Side-chain swaps in a minibinder against a phage integrase SAM-like domain

The target was an N-terminal phage integrase SAM-like domain-containing protein from Streptomycetaceae, and the sequence used may represent a single domain of it.

Target sequence: MVKKRNPNGSGTVTKRKDGRYQAAVYVPQPDGTRARKYVYGSTWLECDEKRQELVRRDRQNIPTPTRSAKLSEWLPYWLEHFIKPNRKRTTLDKYEMHIRLHLLPVLGSKTLEGVGTADVRRLIATVTKKVSVASAKESHLVLRTALSAAVR

The site was mostly helical, spanning target residues Thr117 to Val151, with loop contributions from Thr64 to Arg67, Leu112 to Gly116, and Arg152. The binder had 69 residues and initially could not be placed reliably on the target. All structures and binding effects below were computed, not measured.

Starting binder: MSRSRDRRILRRIEILLAFLDALLAAEEEGGDLSDADEEAREQRIFEAFSERWDKLIAEEEAEEEDDDE

Here is the predicted structure of the unmutated complex.
């Protein structure tokens, strides 16, 4: 049976028979399932504020690859989870192109632990020679932004 | 212990981010430079950050000896 999906995955605030307001929020669990958590408030507004805060926390806890992961694993993950939801399609396509054509051939086999300053220099020199300084600056920015996300 | 590895990775990434930022800032400031002058500036930046990198690696080796792993 096909049903419309609940938009955005957020719960709704309902009033209970005892007079409290209740909302359900779905939260990921360590085993990969989602559990339903409840929040309560004496007013609709109080309950909705608690619901929104729990949704905010859930979004902040999006799993990331380990810091020992290869850049060939981190960079696609970063595109899917940080860029795709938040940036224009044209920006996503540009970042994907730089990752596929420029970053991965030089850095893809390196881990976050194993990449060093020589690898970064080699990336910049390679793109400058192969394409242009302007393209090297763009690849530079893409790598910087992705590594900043890995640190955070 | 994975905590030691995590500290090393984070410190290394911080140097790489600073290096990337320095390269971008130099490109923005040196738009009028010749190709040779621009390459010389990038070489100096690379050498400075390579020294920071080598110092960090030496500090990590000293920490590993203290941790007795």
């Amino acid at each position: 049976m096909v049903k419309k999906r609940n938009p955005n995955g957020s719960g709704t605030v309902t009033k209970r028979k005892d007079g409290r307001y209740q909302a359900a929020v779905y939260v990921p669990q360590p085993d990969g399932t989602r559990a339903r958590k409840y929040v309560y408030g004496s007013t609709w507004l109080e309950c909705d504020e608690k619901r929104q805060e729990l949704v905010r926390r859930d979004r902040q806890n999006i799993p990331t690859p380990t810091r020992s992961a290869k850049l060939s694993e981190w960079l696609p993950y970063w595109l899917e989870h940080f860029i795709k939801p938040n940036r224009k399609r044209t920006t996503l396509d540009k970042y994907e192109m730089h990752i596929r054509l420029h970053l991965l051939p030089v850095l893809g086999s390196k881990t976050l632990e194993g990449v060093g300053t020589a690898d970064v220099r080699r990336l910049i020199a390679t793109v400058t020679k192969k394409v242009s300084v302007a393209s090297a600056k763009e690849s530079h920015l893409v790598l910087r932004t992705a590594l900043s996300a890995a640190v955070r | 212990m994975s905590r030691s590895r995590d500290r090393r990775i984070l410190r290394r990434i911080e140097i790489l981010l600073a290096f990337l930022d320095a390269l971008l800032a130099a490109e923005e400031e040196g738009g009028d430079l010749s190709d040779a002058d621009e390459e010389a500036r990038e070489q100096r930046i690379f050498e400075a950050f390579s020294e920071r990198w080598d110092k960090l690696i030496a500090e990590e080796e000293a920490e590993e000896e203290d941790d007795d792993e």

Each step applied its swaps to the parent sequence, meaning the best binder up to that point.

1. I13W was likely neutral for binding the target, relative to the parent sequence. The swap put a large aromatic ring on binder helix 1, but neither version settled into a dependable pose, so there were no contacts to interpret. Ile13 was retained.

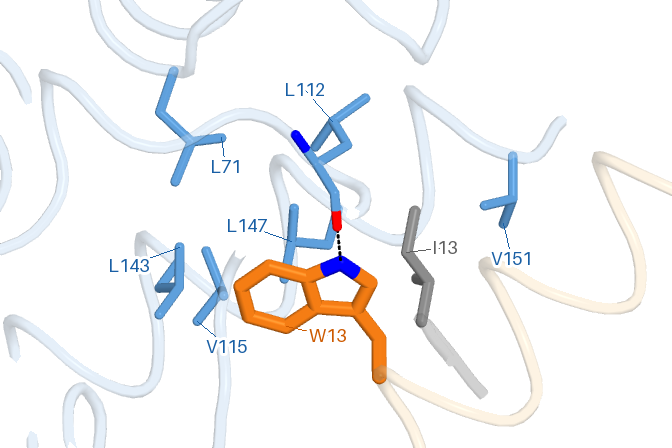
I13W near target Leu112, Leu147 and Val151, with the old side chain in gray, the new one in orange and target residues in blue. Dashes in these pictures mark polar contacts in a single prediction; some don't hold up in repeat predictions, and the text doesn't count them.

2. Per the model, W53Y probably did not alter affinity for the target. Binder Tyr53, on helix 2, hydrogen-bonded to the backbone of target Val115, whereas the tryptophan version had no reliable placement. That bond brought no evident advantage, and the swap was dropped.

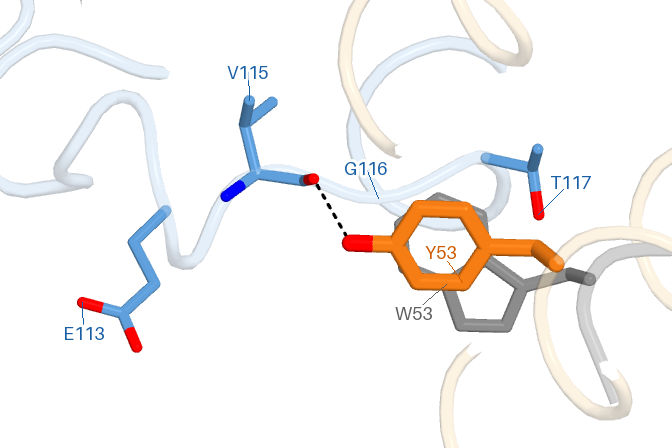
W53Y beside target Glu113, Val115, Gly116 and Thr117.

3. The model suggested that W53F left affinity higher than before. The previously unplaced binder now rested Phe53 against target Gly116 and Thr117. Glycine leaves the backbone accessible to a flat ring, which may have helped, although this did not explain why tyrosine had brought no gain. W53F entered the parent sequence.

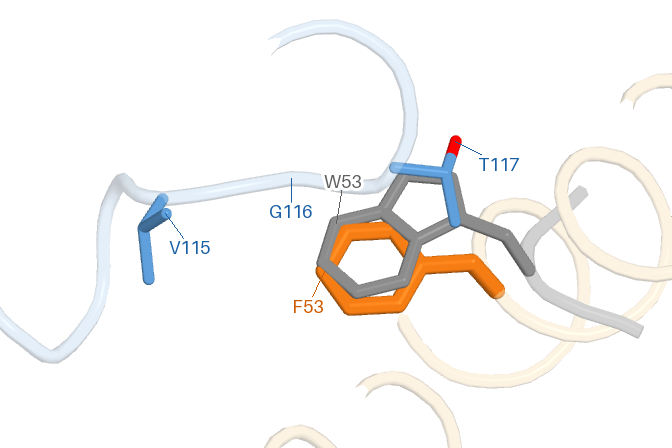
W53F beside target Val115, Gly116 and Thr117.

4. L20S with F53I was likely detrimental to binding. In the parent, binder Leu20 on helix 1 lay against target Val120, Ile124 and His140, while Phe53 covered target Gly116 and Thr117. The variant had no dependable pose. Losing nonpolar surface at either position could have been responsible, and both swaps were discarded.

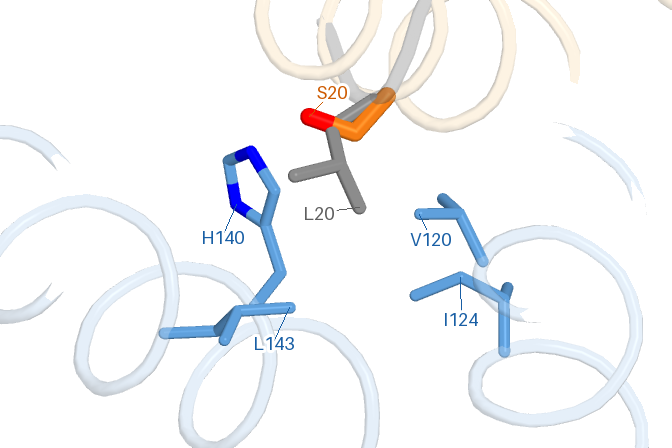
L20S, with the variant laid onto the earlier design's pose, among target Val120, Ile124, His140 and Leu143.

5. Per the model, D6N with L10M probably left affinity unchanged. On binder helix 1, neither Asp6 nor Asn6 held a lasting contact, and Met10 only grazed target Val151, where Leu10 had packed. Elsewhere, binder Ile9 and Asp21 reached target Leu112 and Arg144, respectively, while binder Leu20 lost target Ile124. These shifts may have cancelled out. Neither swap was kept.

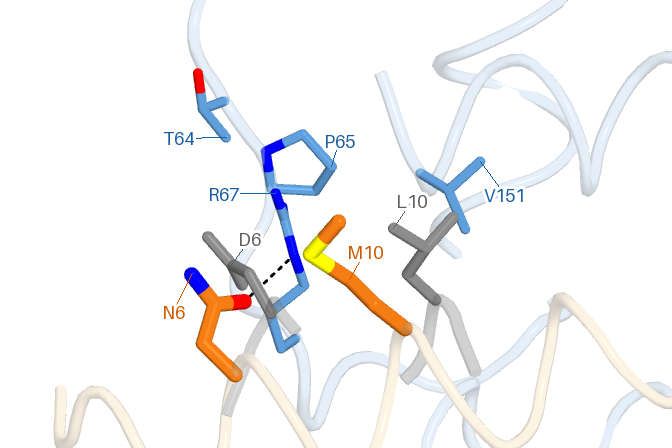
D6N and L10M near target Thr64, Pro65, Arg67 and Val151.

6. The model suggested that L24I with S50T raised affinity. On helix 1, binder Leu24 had touched target Lys137 and His140, and Ile24 kept only the histidine. On helix 2, Thr50 preserved serine's hydrogen bond to target Thr117. Binder Ile9 also gained target Leu112. The contacts did not clearly explain the improvement, and both swaps were carried forward.

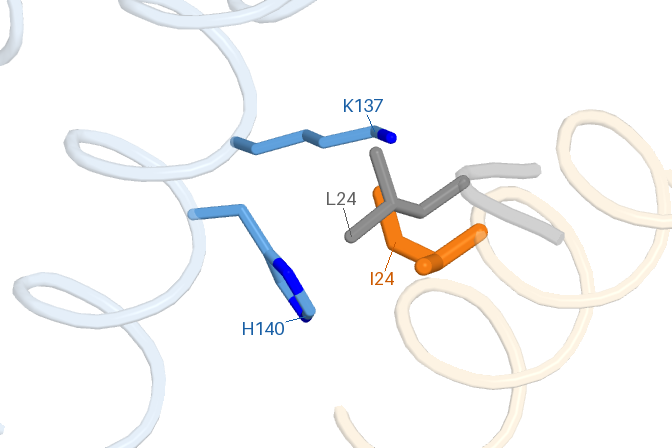
L24I beside target Lys137 and His140.

7. R5Q with I9L was likely beneficial for binding. On helix 1, binder Gln5 gave up arginine's salt bridge to target Glu113 and leaned on target Arg67. Binder Leu9 kept isoleucine's contact with target Leu112 and exchanged Glu113 for Arg67 and Val151. Farther along, binder Leu16 met target Val120, and binder Asp21 hydrogen-bonded to target His140. Leucine's shape may have fitted better, or removing a positive charge near target Arg67 may have helped. Both swaps were kept.

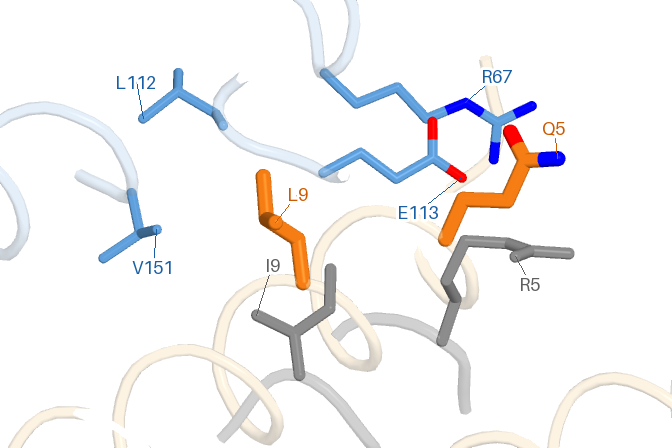
I9L and R5Q among target Arg67, Leu112, Glu113 and Val151.

8. Per the model, D6R probably boosted affinity. Binder Asp6 had lacked a stable partner, whereas the longer Arg6 just reached target Thr64 and Val151. Binder Met1 also settled against target Arg67. Greater reach or the reversed charge could have mattered, but such light contacts explained little. Arg6 joined the parent sequence.

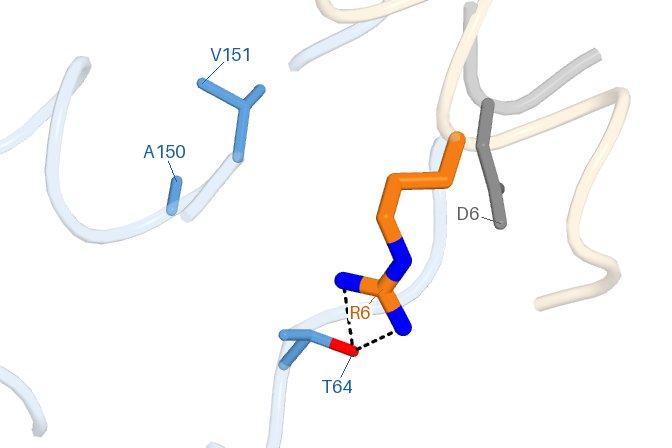
D6R near target Thr64, Ala150 and Val151.

9. The model suggested that T50Y left affinity far lower than before. Binder Tyr50 lost threonine's hydrogen bond to target Thr117 and merely brushed that residue, while binder Glu42 came away from target Arg121. Serine and threonine had both made the bond, so the position appeared to suit a hydroxyl close to the backbone, which tyrosine could not supply. Thr50 stayed.

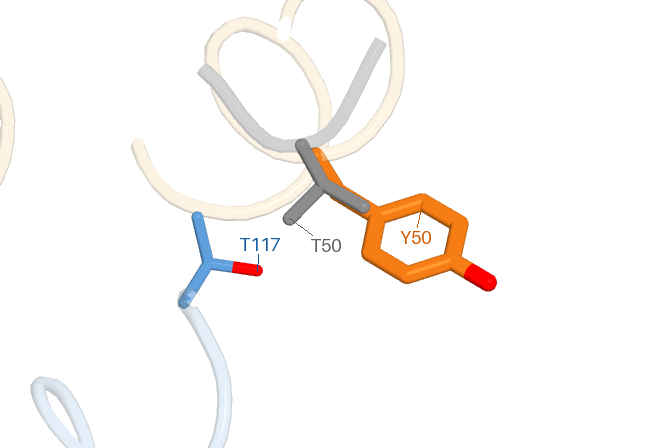
T50Y beside target Thr117.

10. L10R with E27L, both on helix 1, was likely beneficial for binding. Binder Arg10 packed against target Val151 as leucine had, and added a hydrogen bond to its backbone. Binder Leu27 replaced glutamate against target Val133, plausibly a better match for a nonpolar neighbor. Binder Arg6 gained a bond to the target Ala150 backbone and Leu9 reached target Glu113, although some packing on target Val120, Arg121 and Leu143 was lost. Both swaps were kept, their separate contributions unresolved.

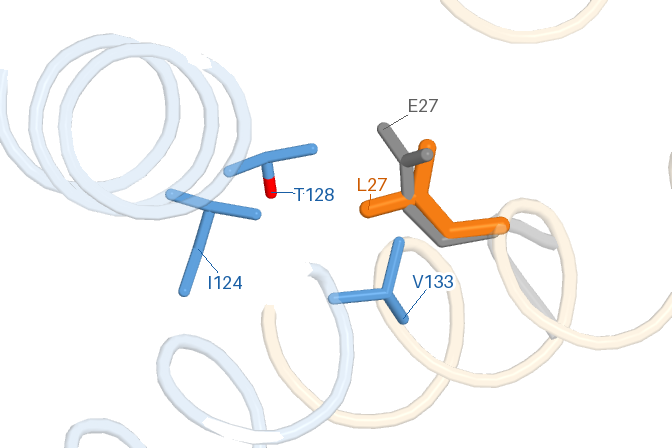
E27L near target Ile124, Thr128 and Val133.

11. Per the model, L9E probably lowered affinity sharply. Binder Leu9 had nestled among target Arg67, Leu112, Glu113 and Val151, but Glu9 retained only Arg67. A carboxylate was presumably ill suited to a partly nonpolar patch beside another acid. Binder Arg6 also lost its hydrogen bonds, and new ones from binder Arg12 to the target backbone did not compensate. The swap was discarded.

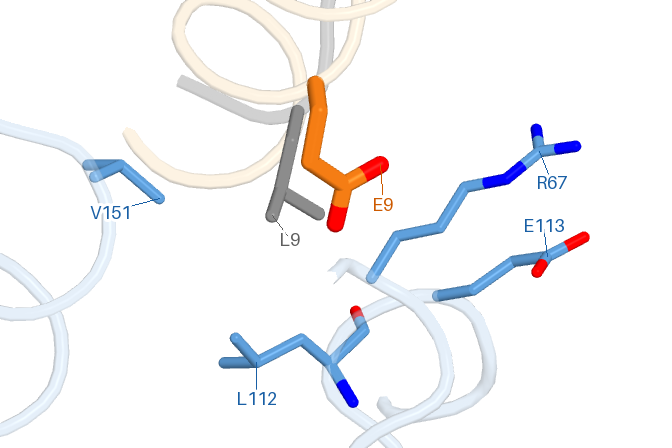
L9E among target Arg67, Leu112, Glu113 and Val151.

12. The model suggested that R6H with F46H left affinity much lower. Binder His6 stayed against target Val151 and bonded to its backbone, but lacked arginine's bonds to target Thr64 and Ala150. Binder Arg10 lost its own backbone bond. On helix 2, His46 kept phenylalanine's packing on target Thr117, Ala118 and Arg121 and added hydrogen bonds there. Those bonds may not have repaid the cost of taking a polar ring out of water, though either swap could have caused the decline. Neither was kept.

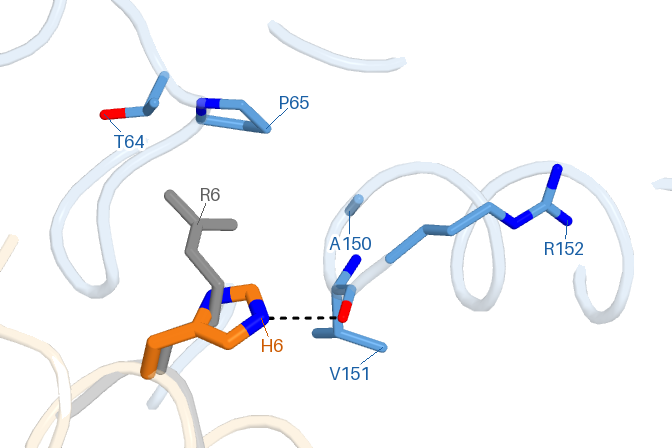
R6H near target Thr64, Ala150, Val151 and Arg152.

13. E28D with Q43N was likely neutral for binding. Both swaps shortened a side chain while preserving its chemistry. Binder Asp28 on helix 1 maintained the salt bridge to target Lys137, and Asn43 on helix 2 maintained the hydrogen bond to target Arg121, perhaps because those long, flexible partners could adjust. Binder Ile24 lost touch with target Ala136. The parent sequence stood.

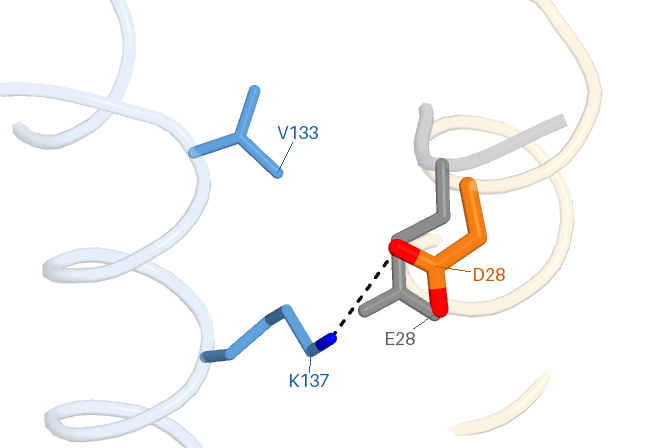
E28D beside target Val133 and Lys137.

14. Per the model, F53Y probably did not alter affinity. Binder Tyr53 covered target Gly116 and Thr117 as phenylalanine had, and again bonded to the target Val115 backbone. Neither this nor added packing elsewhere gave a net gain. Tyrosine matched phenylalanine here without having matched its benefit in the starting binder, so the preference seemed to depend on the surrounding sequence. Phe53 remained.

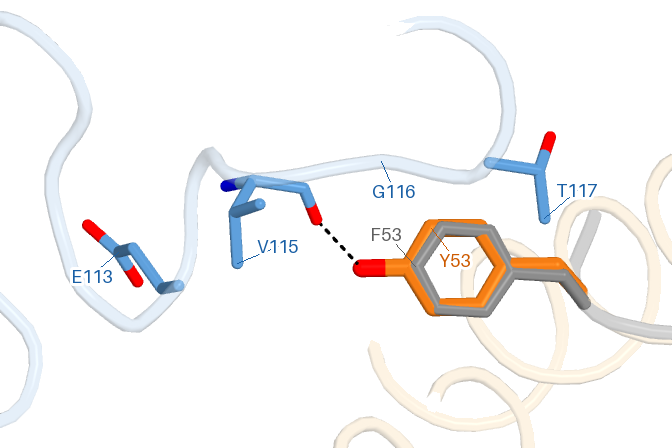
F53Y beside target Glu113, Val115, Gly116 and Thr117.

15. The model suggested that I13F, L17F and E42D together left affinity higher than before. On helix 1, binder Phe13 extended isoleucine's contact with target Leu147 to Leu112 and Val151, and binder Phe17 added target Leu147 to leucine's contact with Arg144. On helix 2, Asp42 skimmed target Arg121 as glutamate had, while binder Glu39 gained a salt bridge to it. Fuller coverage of the nonpolar patch plausibly outweighed lost contacts with target Ala136 and Ala150, but no swap was isolated. All three were carried forward.

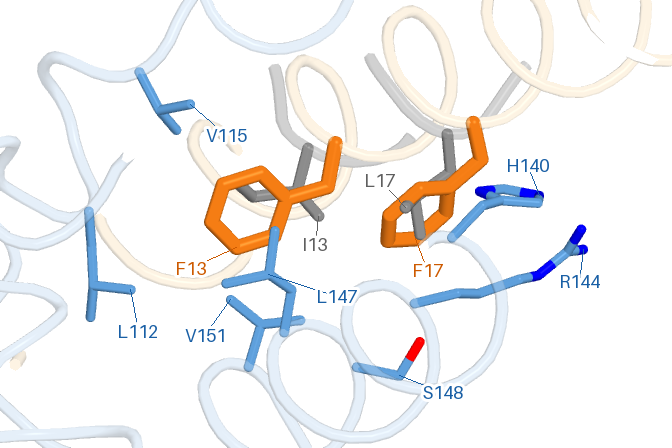
I13F and L17F among target Leu112, Arg144, Leu147 and Val151.

16. E39Y was likely very detrimental to binding. Binder Tyr39 lay against target Arg121 but could not reproduce glutamate's salt bridge. Binder Gln43 also lost its hydrogen bond to that arginine, and binder Ile24 and Phe46 lost target His140 and Ala118, respectively. The charge pair may have helped seat helix 2. Glu39 was retained.

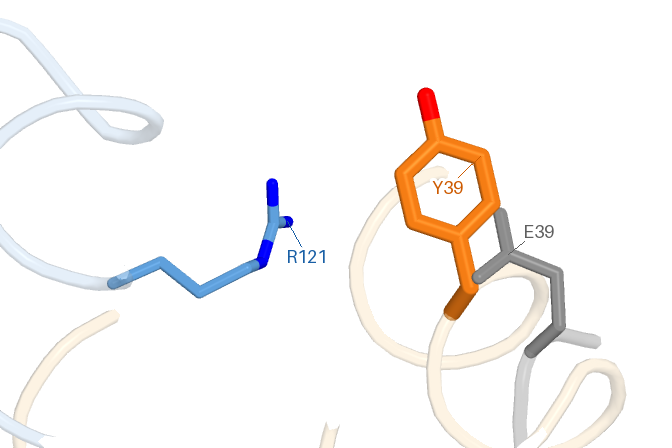
E39Y beside target Arg121, with the old binder laid onto the new pose.

17. Per the model, M1S, L16Y and D42V together probably lowered affinity greatly. At the binder's N-terminus, Ser1 lost methionine's packing on target Thr66 and Arg67. On helix 1, Tyr16 kept leucine's contacts with target Val115, Gly116 and Thr117, adding Val120 and a bond to the Val115 backbone. Binder Val42, like aspartate, hardly met target Arg121. Elsewhere, binder Arg8 approached the like-charged target Arg67, and binder Ile24 and Phe53 lost some packing. The missing methionine or crowding by tyrosine could have contributed, but the causes were not separable. All three were discarded.

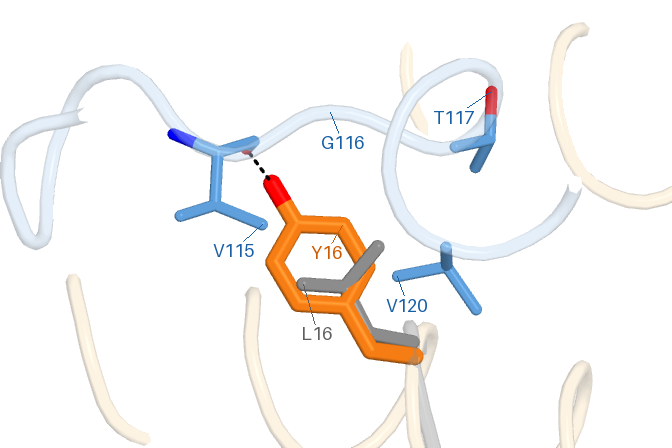
L16Y among target Val115, Gly116, Thr117 and Val120.

The best design came from step 15. It had a confidently modelled interface and was predicted to bind far better than the start, carrying R5Q, D6R, I9L, L10R, I13F, L17F, L24I, E27L, E42D, S50T and W53F.

Final binder: MSRSQRRRLRRRFEILFAFLDALIAALEEGGDLSDADEEARDQRIFEAFTERFDKLIAEEEAEEEDDDE

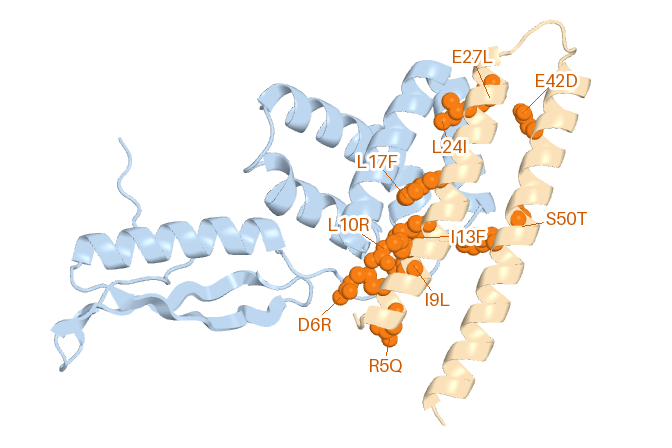
The whole final complex, with the target in pale blue, the binder in pale orange and side chains that differ from the start as orange spheres.

For this target, the predictions favored a long nonpolar face on binder helix 1. Leu9, Phe13 and Phe17 covered the target patch of Leu112, Leu147 and Val151. Binder Leu16, Phe19, Leu20, Leu23, Ile24 and Leu27 continued the face across target Val115, Val120, Ile124, Val133 and His140. Charged residues suited its edges, with arginines at binder positions 6 and 10 near target Val151, and acids at binder positions 21 and 28 facing target Arg144 and Lys137.

On helix 2, the predictions favored an acid at 39 and an amide at 43 for target Arg121, with phenylalanine at 46, a small hydroxyl side chain at 50, and phenylalanine or, in the later background, tyrosine at 53 around target Thr117. Several of these preferences rested only on contacts or grouped swaps. The clearest things to avoid were an acid at binder position 9 and tyrosine in place of either the acid at 39 or the threonine at 50. An added hydrogen bond alone was not a reliable sign of better predicted binding.